# Tuning a nanobody against a DNA alkylation repair protein

The starting design is a nanobody (VHH) modelled against a largely helical patch of its target, a DNA alkylation repair protein from an unclassified Aureispira.

Target sequence: MDSQQITAELSTFLSAHQNPVDAPIMAGYMRNQFDFFGLKKPARQKLCKSFWETRTRPTLEELPSLVQALWESPYRELQYHALDLMHQSIKKSSPSWLNLWEQLVVQKSWWDTVDYLAPRLIGAMLLKYPKHTIPYTQKWIESDNFWLQRVAIIFQLKYKDKTNQQILFDYILGRADSKEFFVQKASGWALREYSKTNAEAVIHFTTSYQDLLSPLTYREARKWMKKQDLI

Starting nanobody: QVQLVESGGGLVQAGGSLRLSCAASGFKFFLYDVHWYRQAPGKEREWVAAINGPGDKTHYADSVKGRFTISRDNAKNTVYLQMNSLKPEDTAVYYCNVERRLLGILLSEYWGQGTQVTVSA

This is the structural model for those sequences.
């Protein structure tokens, strides 16, 4: 498979269906960091499905190269499609894809791609192969790159009762002094989500460490429990 | 630069008390469990007490239970060992040790230089 050729063909196909009203709105929502064709998720997924119906889909061995080519595109919908392709193959994928996902987190980084990668791809892989959790997530929480820090905080968002509480709390505390909004918000979000499974643990954690947590993290962490009158 | 410095040692008569301190800097102290160890001349280093990161779980060697109390102040990056009812057999160099583990894996560990405690009969 020629990944550059397929990417060019998909880009041309999506461009032919661009929405000039929505494109600048979608770009503006992402602070004009990326170009958009203007294809919202339902339209994008339908068009991408149609594109592949007349073509041979990539093998697992071919998919990383195609994803990298899609990630090089200036058009954000191609990164969204790369994420969808990887998610569709997640059950057959190997832990070696963690290296690819690490690279994608730090390339063309924004919350839209990072918050897909972390729980839906990385989190799914680490649940299946838990021996890889500490080596990768420890590196990420200790990184100077705050998108990698955010991944280490939120990769367990979908784990519910399978959440490793010690890892979650250790990583949030490790970045409790961060002034970065995306880290503070991620910590609050991960705690809020975990409180839906173990409210008592989150109450104890936030009470014990209130002086170390940012006000944003503290407030966001307790938000769901307050709405449920649990606190 | 990582620093872990014990203080508060000295000479005390049996039955007396001392308060040891261990001050930390250069790392995120509140992530670490803290242990006190001691080593008398010619003997193996022995574990004395431990406190977890939050400070809400403590453990003691049988030889010091009821006499020693470990505590920590995470705002000051300091751990304390209150030693009461001291005996001559408590004479040793006391070391603070900090370690960080996740799922049984030792991620990092630091030792202080030690502070001498001498209990006279």
């Amino acid at each position: 498979m020629d990944s550059q050729q397929i990417t060019a063909e998909l880009s041309t196909f999506l461009s032919a269906h661009q929405n000039p009203v929505d494109a600048p709105i979608m770009a503006g929502y992402m602070r004009n960091q990326f170009d958009f064709f203007g294809l919202k998720k339902p339209a994008r997924q339908k068009l991408c499905k149609s594109f592949w119906e007349t073509r041979t889909r990539p093998t697992l061995e071919e998919l990383p190269s195609l994803v990298q080519a899609l990630w090089e595109s200036p058009y954000r919908e191609l990164q969204y499609h790369a994420l969808d392709l990887m998610h569709q193959s997640i059950k057959k994928s190997s832990p070696s894809w963690l290296n690819l996902w690490e690279q994608l987190v730090v390339q063309k980084s924004w919350w839209d791609t990072v918050d897909y990668l972390a729980p839906r791809l990385i989190g799914a892989m680490l649940l299946k192969y838990p021996k890889h959790t500490i080596p990768y997530t420890q590196k990420w929480i200790e990184s100077d790159n705050f998108w990698l820090q955010r991944v280490a905080i939120i990769f367990q968002l979908k784990y519910k009762d399978k959440t490793n509480q010690q890892i979650l709390f250790d990583y949030i505390l490790g970045r409790a002094d961060s002034k970065e909004f995306f880290v503070q918000k991620a910590s609050g979000w991960a705690l809020r989500e975990y409180s839906k499974t173990n409210a008592e643990a989150v109450i104890h954690f936030t009470t014990s460490y209130q002086d170390l947590l940012s006000p944003l993290t503290y407030r966001e962490a307790r938000k769901w429990m307050k709405k449920q009158d649990l606190i | 630069q990582v620093q872990l410095v014990e203080s508060g040692g000295g000479l005390v008569q049996a039955g007396g008390s001392l308060r040891l301190s261990c001050a930390a800097s250069g790392f995120k102290f509140f992530l670490y469990d803290v242990h006190w160890y001691r080593q008398a001349p010619g003997k193996e280093r022995e574990w004395v007490a431990a406190i977890n990161g939050p400070g809400d779980k403590t453990h003691y060697a049988d030889s010091v239970k009821g006499r020693f109390t470990i505590s920590r102040d995470n705002a000051k990056n300091t751990v304390y060992l209150q030693m009461n009812s001291l005996k001559p057999e408590d004479t040793a160099v006391y070391y603070c040790n900090v370690e960080r583990r996740l799922l049984g894996i030792l991620l990092s560990e630091y030792w202080g230089q030690g502070t001498q405690v001498t209990v006279s009969a």

Numbering runs sequentially along each chain, not by an antibody scheme. Every structure and outcome here is a computed prediction, untested by experiment.

All three binding loops reach the target. In CDR3, L102 rests among target I134, Q166, I167, D170 and Y171, while R100 forms salt bridges with target E142 and D170. In CDR1, K28 meets target G174 and D177, and F30 and L31 lean on target L173. CDR2 places P54 by target Y209.

## Round 1: L31M

Does the L31M variant hold on to the target more tightly?

Prediction: Seemingly yes. Methionine keeps leucine's contacts with target D170 and L173 and adds G174, while binder L103 picks up target Q166. A longer, unbranched side chain may follow this helix surface more closely. L31M enters the working design, the best so far and the base for the next mutation.

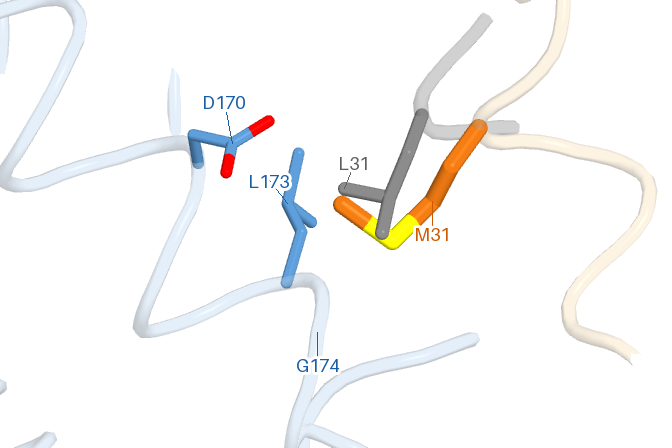
L31M beside target D170, L173 and G174, with the old side chain gray, the new one orange and target residues blue. Dashes in these pictures mark polar contacts in a single prediction; the discussion ignores those that don't recur across predictions.

## Round 2: L102Q

In which direction does L102Q push binding?

Prediction: Sharply downward. Leucine sits against target I134, Q166, I167, D170 and Y171, but with glutamine the nanobody cannot be placed reliably. A polar amide probably pays too much for shedding water in this partly greasy site. L102 stays.

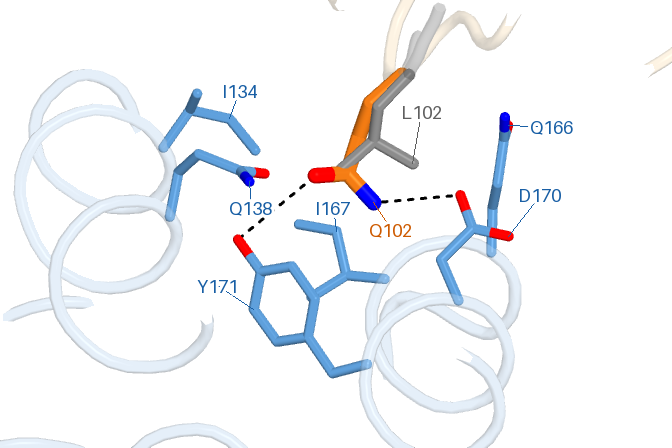
L102Q among target I134, Q166, I167, D170 and Y171.

## Round 3: M31K

Does M31K leave the nanobody binding better or worse than the working design?

Prediction: Far worse. Methionine's packing on target D170, L173 and G174 gives way to an uncertain binding arrangement. Lysine might look like a partner for D170, but partly burying a charge beside L173 may cost more than that pairing returns. M31 stays.

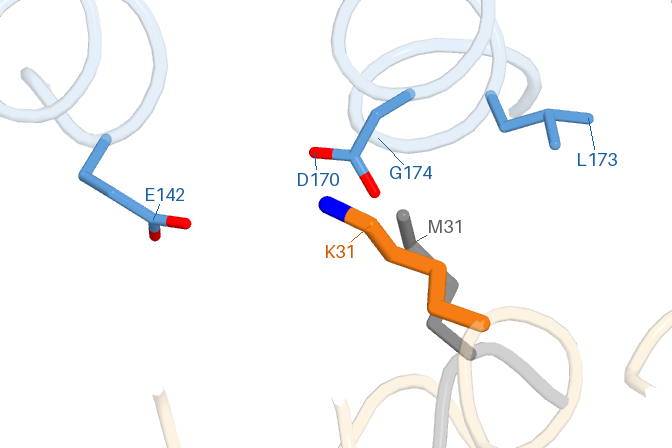
M31K near target E142, D170, L173 and G174.

## Round 4: M31E

Which word fits the M31E variant's binding, stronger or weaker?

Prediction: Much weaker. No dependable pose emerges with glutamate where methionine meets target D170, L173 and G174. Repulsion from D170 may contribute, but the failure of both charges suggests that this spot needs a nonpolar group. The working design keeps methionine.

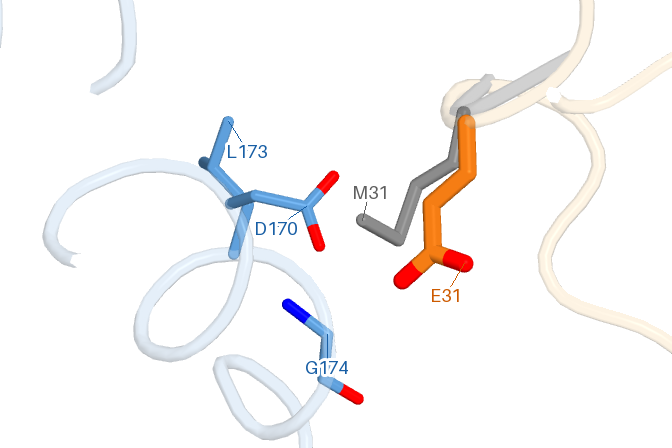
M31E beside target D170, L173 and G174.

## Round 5: R100L/L103I/L107F

Is there any binding benefit from R100L/L103I/L107F?

Prediction: None; it is a serious liability. Beforehand, R100 pairs with target E142 and D170, L103 touches target N164, Q166 and I167, and L107 touches target Q138. The variant has no trustworthy placement and is dropped. Losing the salt bridges is a plausible cause, though this round alone cannot divide the blame.

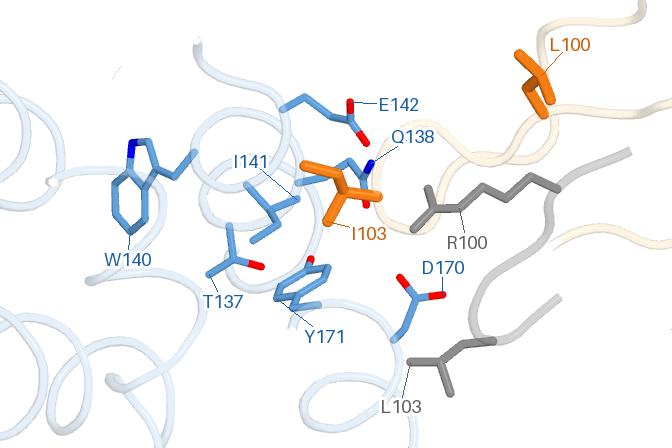
The L103I and R100L mutations, with target Q138, I141, E142, D170 and Y171.

## Round 6: P54N/L103I/I105L

Does the P54N/L103I/I105L variant grip the target more tightly?

Prediction: Seemingly not; its grip stays similar. Binder position 54 only grazes target Y209 either way, and position 105 keeps target I134. Isoleucine at 103 retains target N164 and Q166 but loses I167. These peripheral or conservative swaps appear tolerable together, but none is carried forward.

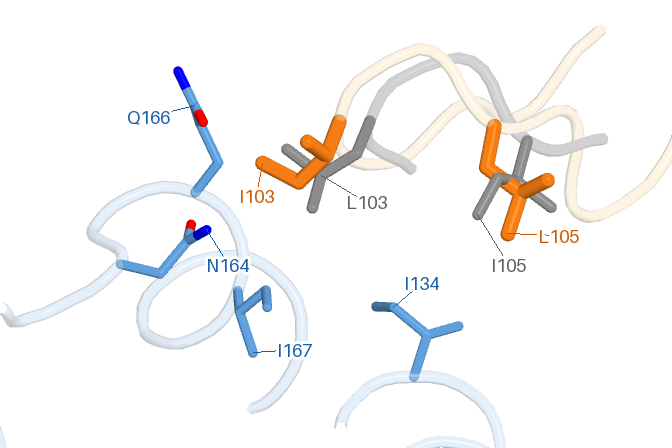
The L103I and I105L mutations, with target I134, N164, Q166 and I167.

## Round 7: R100L

Which way does R100L alone move binding?

Prediction: Steeply downward. Leucine cannot replace arginine's salt bridges to target E142 and D170, and the complex no longer settles into a credible pose. Those acids probably need a positive partner. This mutation by itself is enough to account for round 5, though that does not clear L107F. R100 stays.

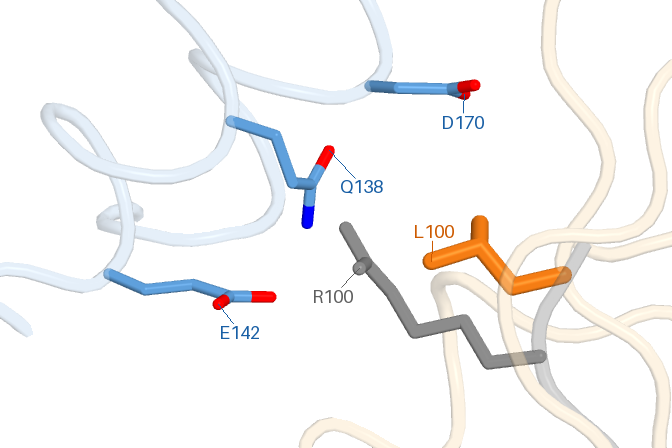
R100L near target Q138, E142 and D170.

## Round 8: K28R/Y32R/E99L

Is binding better or worse with K28R/Y32R/E99L than in the working design?

Prediction: Better. R28 keeps lysine's hydrogen bond to the target G174 backbone and packs against target R175 despite their like charges. It also makes the salt bridge to target D177 that lysine shows in the starting design but lacks after L31M. Binder position 32, previously without a steady contact, now pairs with target E142, and binder F30 moves from target L173 to G174, A176 and D177.

Position 99 has no steady contact before or after, although removing its negative charge could suit this acidic patch. No single mutation can claim the gain, and all three join the working design.

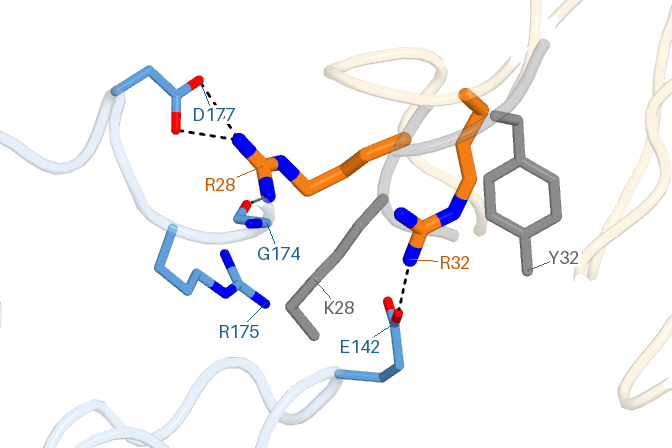
The K28R and Y32R mutations, with target E142, G174, R175 and D177.

## Round 9: M31I

Is the M31I variant's binding stronger or weaker?

Prediction: Weaker. Methionine now touches target L173 and L212, and so does isoleucine, but the pose shifts. Despite new contacts elsewhere, binder R28 loses its hydrogen bond to target G174, and binder F30 leaves target G174 and A176. Isoleucine's branch near the backbone may fit less easily, so being nonpolar seems insufficient. M31 stays.

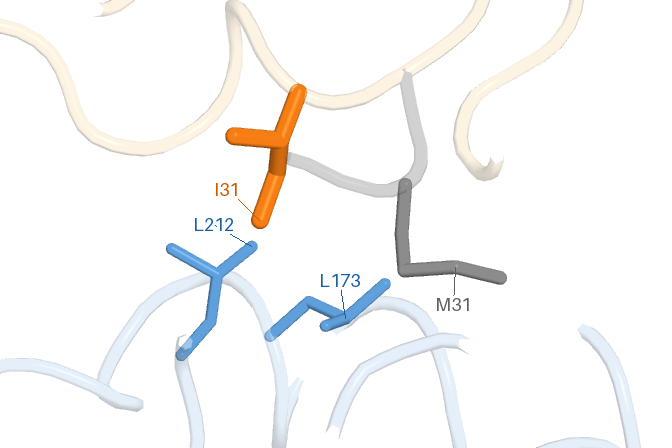
M31I beside target L173 and L212.

## Round 10: R32Y

Does binding gain anything from R32Y?

Prediction: No benefit, no harm. Restoring tyrosine replaces the salt bridge to target E142 with a hydrogen bond, and neighbouring CDR1 contacts rearrange. Either polar partner seems to serve, which suggests that round 8 owes more to K28R, E99L or both. The working design keeps R32.

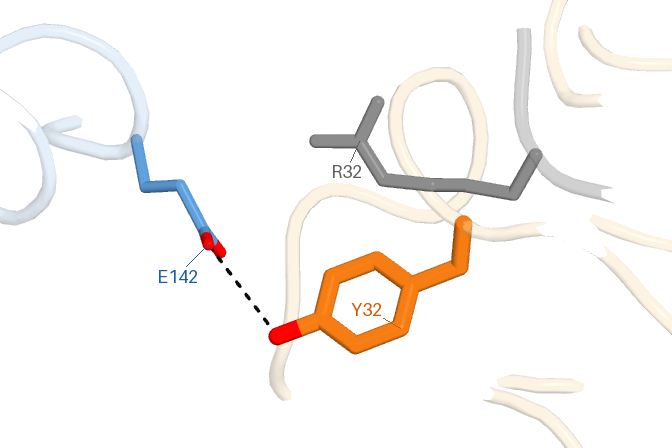
R32Y beside target E142.

## Round 11: R28H

Does the R28H variant hold the target more firmly?

Prediction: Seemingly not; its grip loosens greatly. Arginine reaches the target's G174 backbone, R175 and D177, whereas histidine leaves the nanobody's position unresolved. Shorter and mostly uncharged, it probably cannot supply the same hydrogen bond and salt bridge. R28 stays.

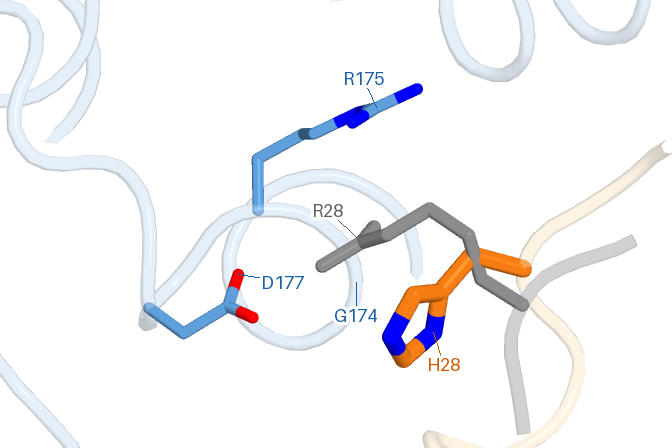
R28H near target G174, R175 and D177.

## Round 12: F30H

In which direction does F30H send binding?

Prediction: Far downward. Phenylalanine lies on target G174, A176 and D177, while histidine lands on L173 and L212 in a shifted pose. Binder R28 loses target G174 and R175, and binder M31 loses target L173. The smaller, more polar ring may seat CDR1 poorly, and a new salt bridge from binder R32 to target D170 does not appear to compensate. F30 stays.

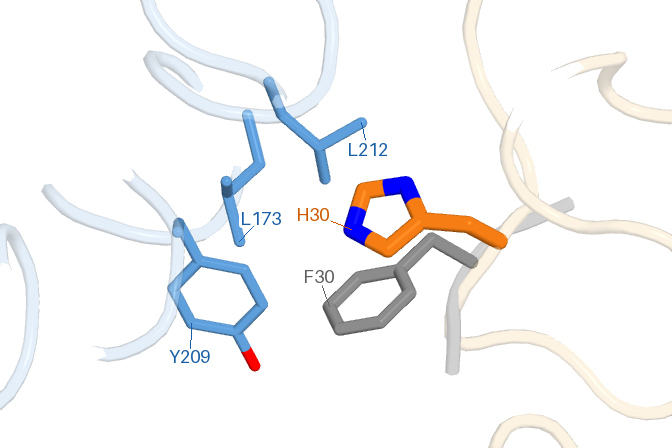
F30H with target L173, Y209 and L212.

## Round 13: R28I

Does R28I make for better or worse binding than the working design?

Prediction: Much worse. Isoleucine removes the like charge beside target R175, but its side chain can neither hydrogen-bond to target G174 nor pair with D177, and no convincing pose results. Together with R28H, this points to a need for length and positive charge. Arginine remains.

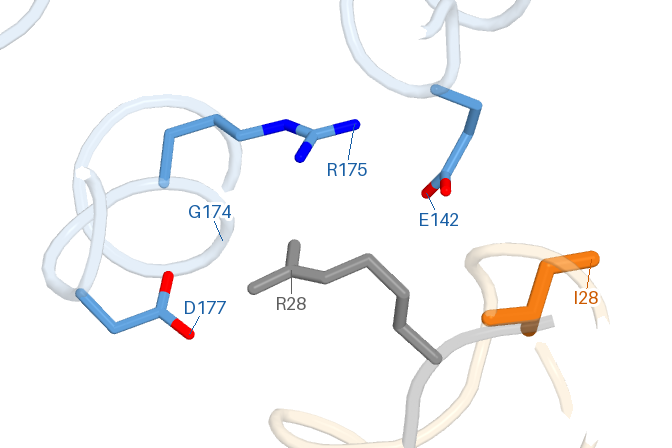
R28I near target E142, G174, R175 and D177.

## Round 14: L102F

Stronger or weaker: which describes binding with L102F?

Prediction: Far weaker. Leucine nestles against target I134, D170 and Y171, while the phenylalanine variant finds no reliable fit. The ring is hydrophobic but may be too bulky or flat. Since glutamine also fails, both shape and polarity seem to matter, and L102 stays.

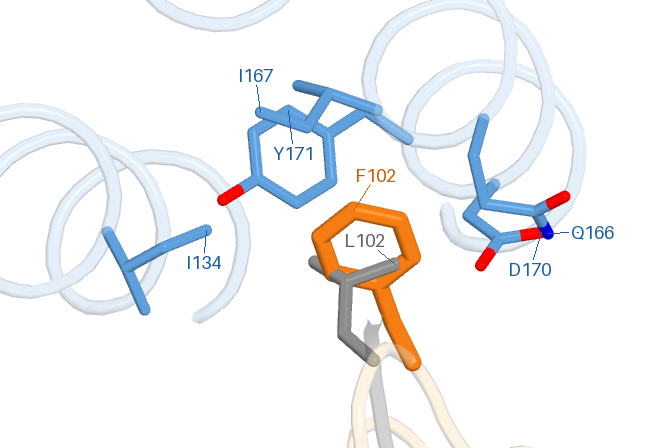
L102F among target I134, Q166, I167, D170 and Y171.

## Round 15: G53F

Does G53F bring any binding benefit?

Prediction: Yes, a computed benefit. Glycine in CDR2 makes no lasting contact, whereas phenylalanine lies against target D170 and L173, plausibly covering more of the helix. The pose shifts too: binder R28 trades its bonds to target G174 and D177 for a hydrogen bond to the E142 backbone and a salt bridge with D144. The gain may reflect both the ring and this reseating. G53F joins the working design.

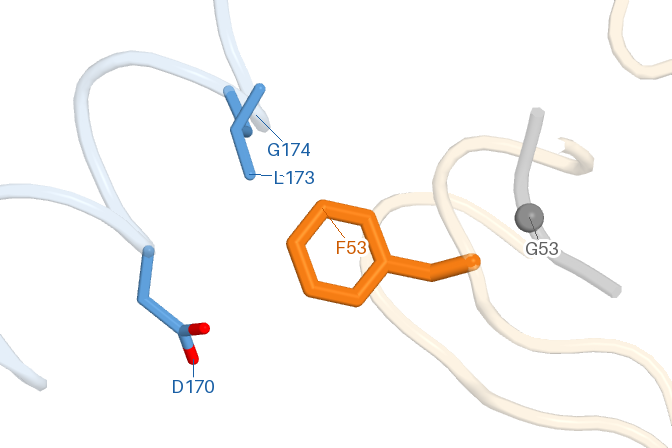
G53F beside target D170, L173 and G174.

## Round 16: L103F

Does the L103F variant cling to the target more tightly?

Prediction: Seemingly not; its grip is much looser. Leucine touches target I134, N164, Q166 and I167. With phenylalanine the nanobody adopts a different pose, putting that residue against target H204, S208 and Y209. The original site probably cannot accommodate the ring, and L103 stays.

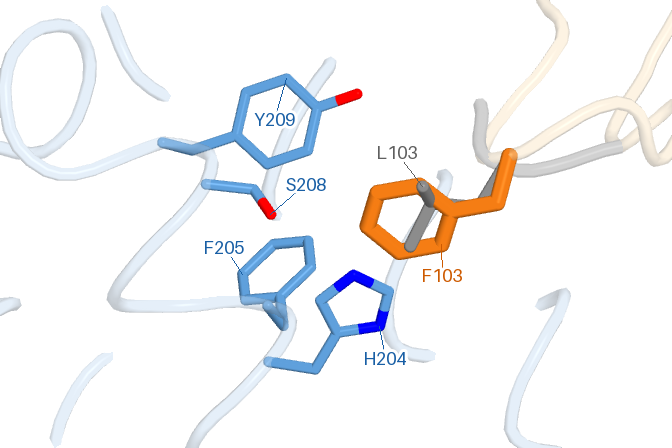
L103F with target H204, F205, S208 and Y209.

## The final design: K28R/L31M/Y32R/G53F/E99L

The best design overall comes from round 15. It is predicted to bind far better than the start, with a confidently modelled interface.

Final nanobody: QVQLVESGGGLVQAGGSLRLSCAASGFRFFMRDVHWYRQAPGKEREWVAAINFPGDKTHYADSVKGRFTISRDNAKNTVYLQMNSLKPEDTAVYYCNVLRRLLGILLSEYWGQGTQVTVSA

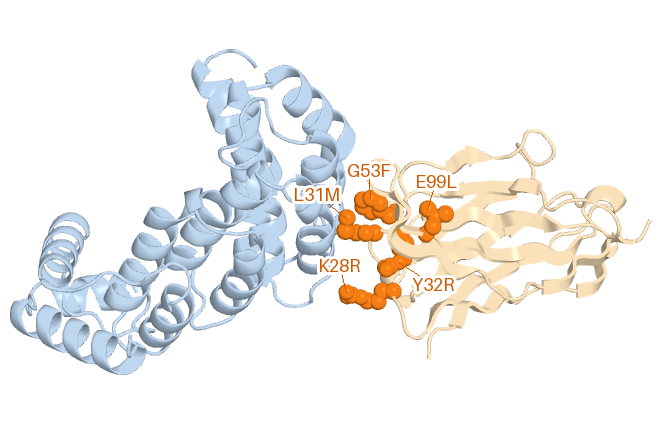
The whole final complex, with the target pale blue, the binder pale orange and side chains that differ from the start as orange spheres.

## What this target wants from a binder

In CDR3, the predictions favor a positive charge beside compact hydrophobic side chains. R100 pairs with target D170 and hydrogen-bonds to Q138, while leucines at 102 and 103 cover the patch around target I134 and I167. In CDR2, they favor phenylalanine over glycine at 53, against target D170 and L173.

In CDR1, they favor a long, positive side chain at 28, phenylalanine at 30 and flexible, nonpolar methionine at 31, which ends up against target I141, D170, Y171 and G174. Position 32 accepts arginine or tyrosine as a partner for target E142.

The predictions argue against replacing R100 with leucine, shortening and neutralizing R28, putting histidine at 30, or placing a charge or an early branch at 31. They also disfavor a polar amide at 102 and phenylalanine at 102 or 103. Added aromatic bulk is expected to help at a spot that lacks contact, as at 53, and to hurt where these leucines already fit.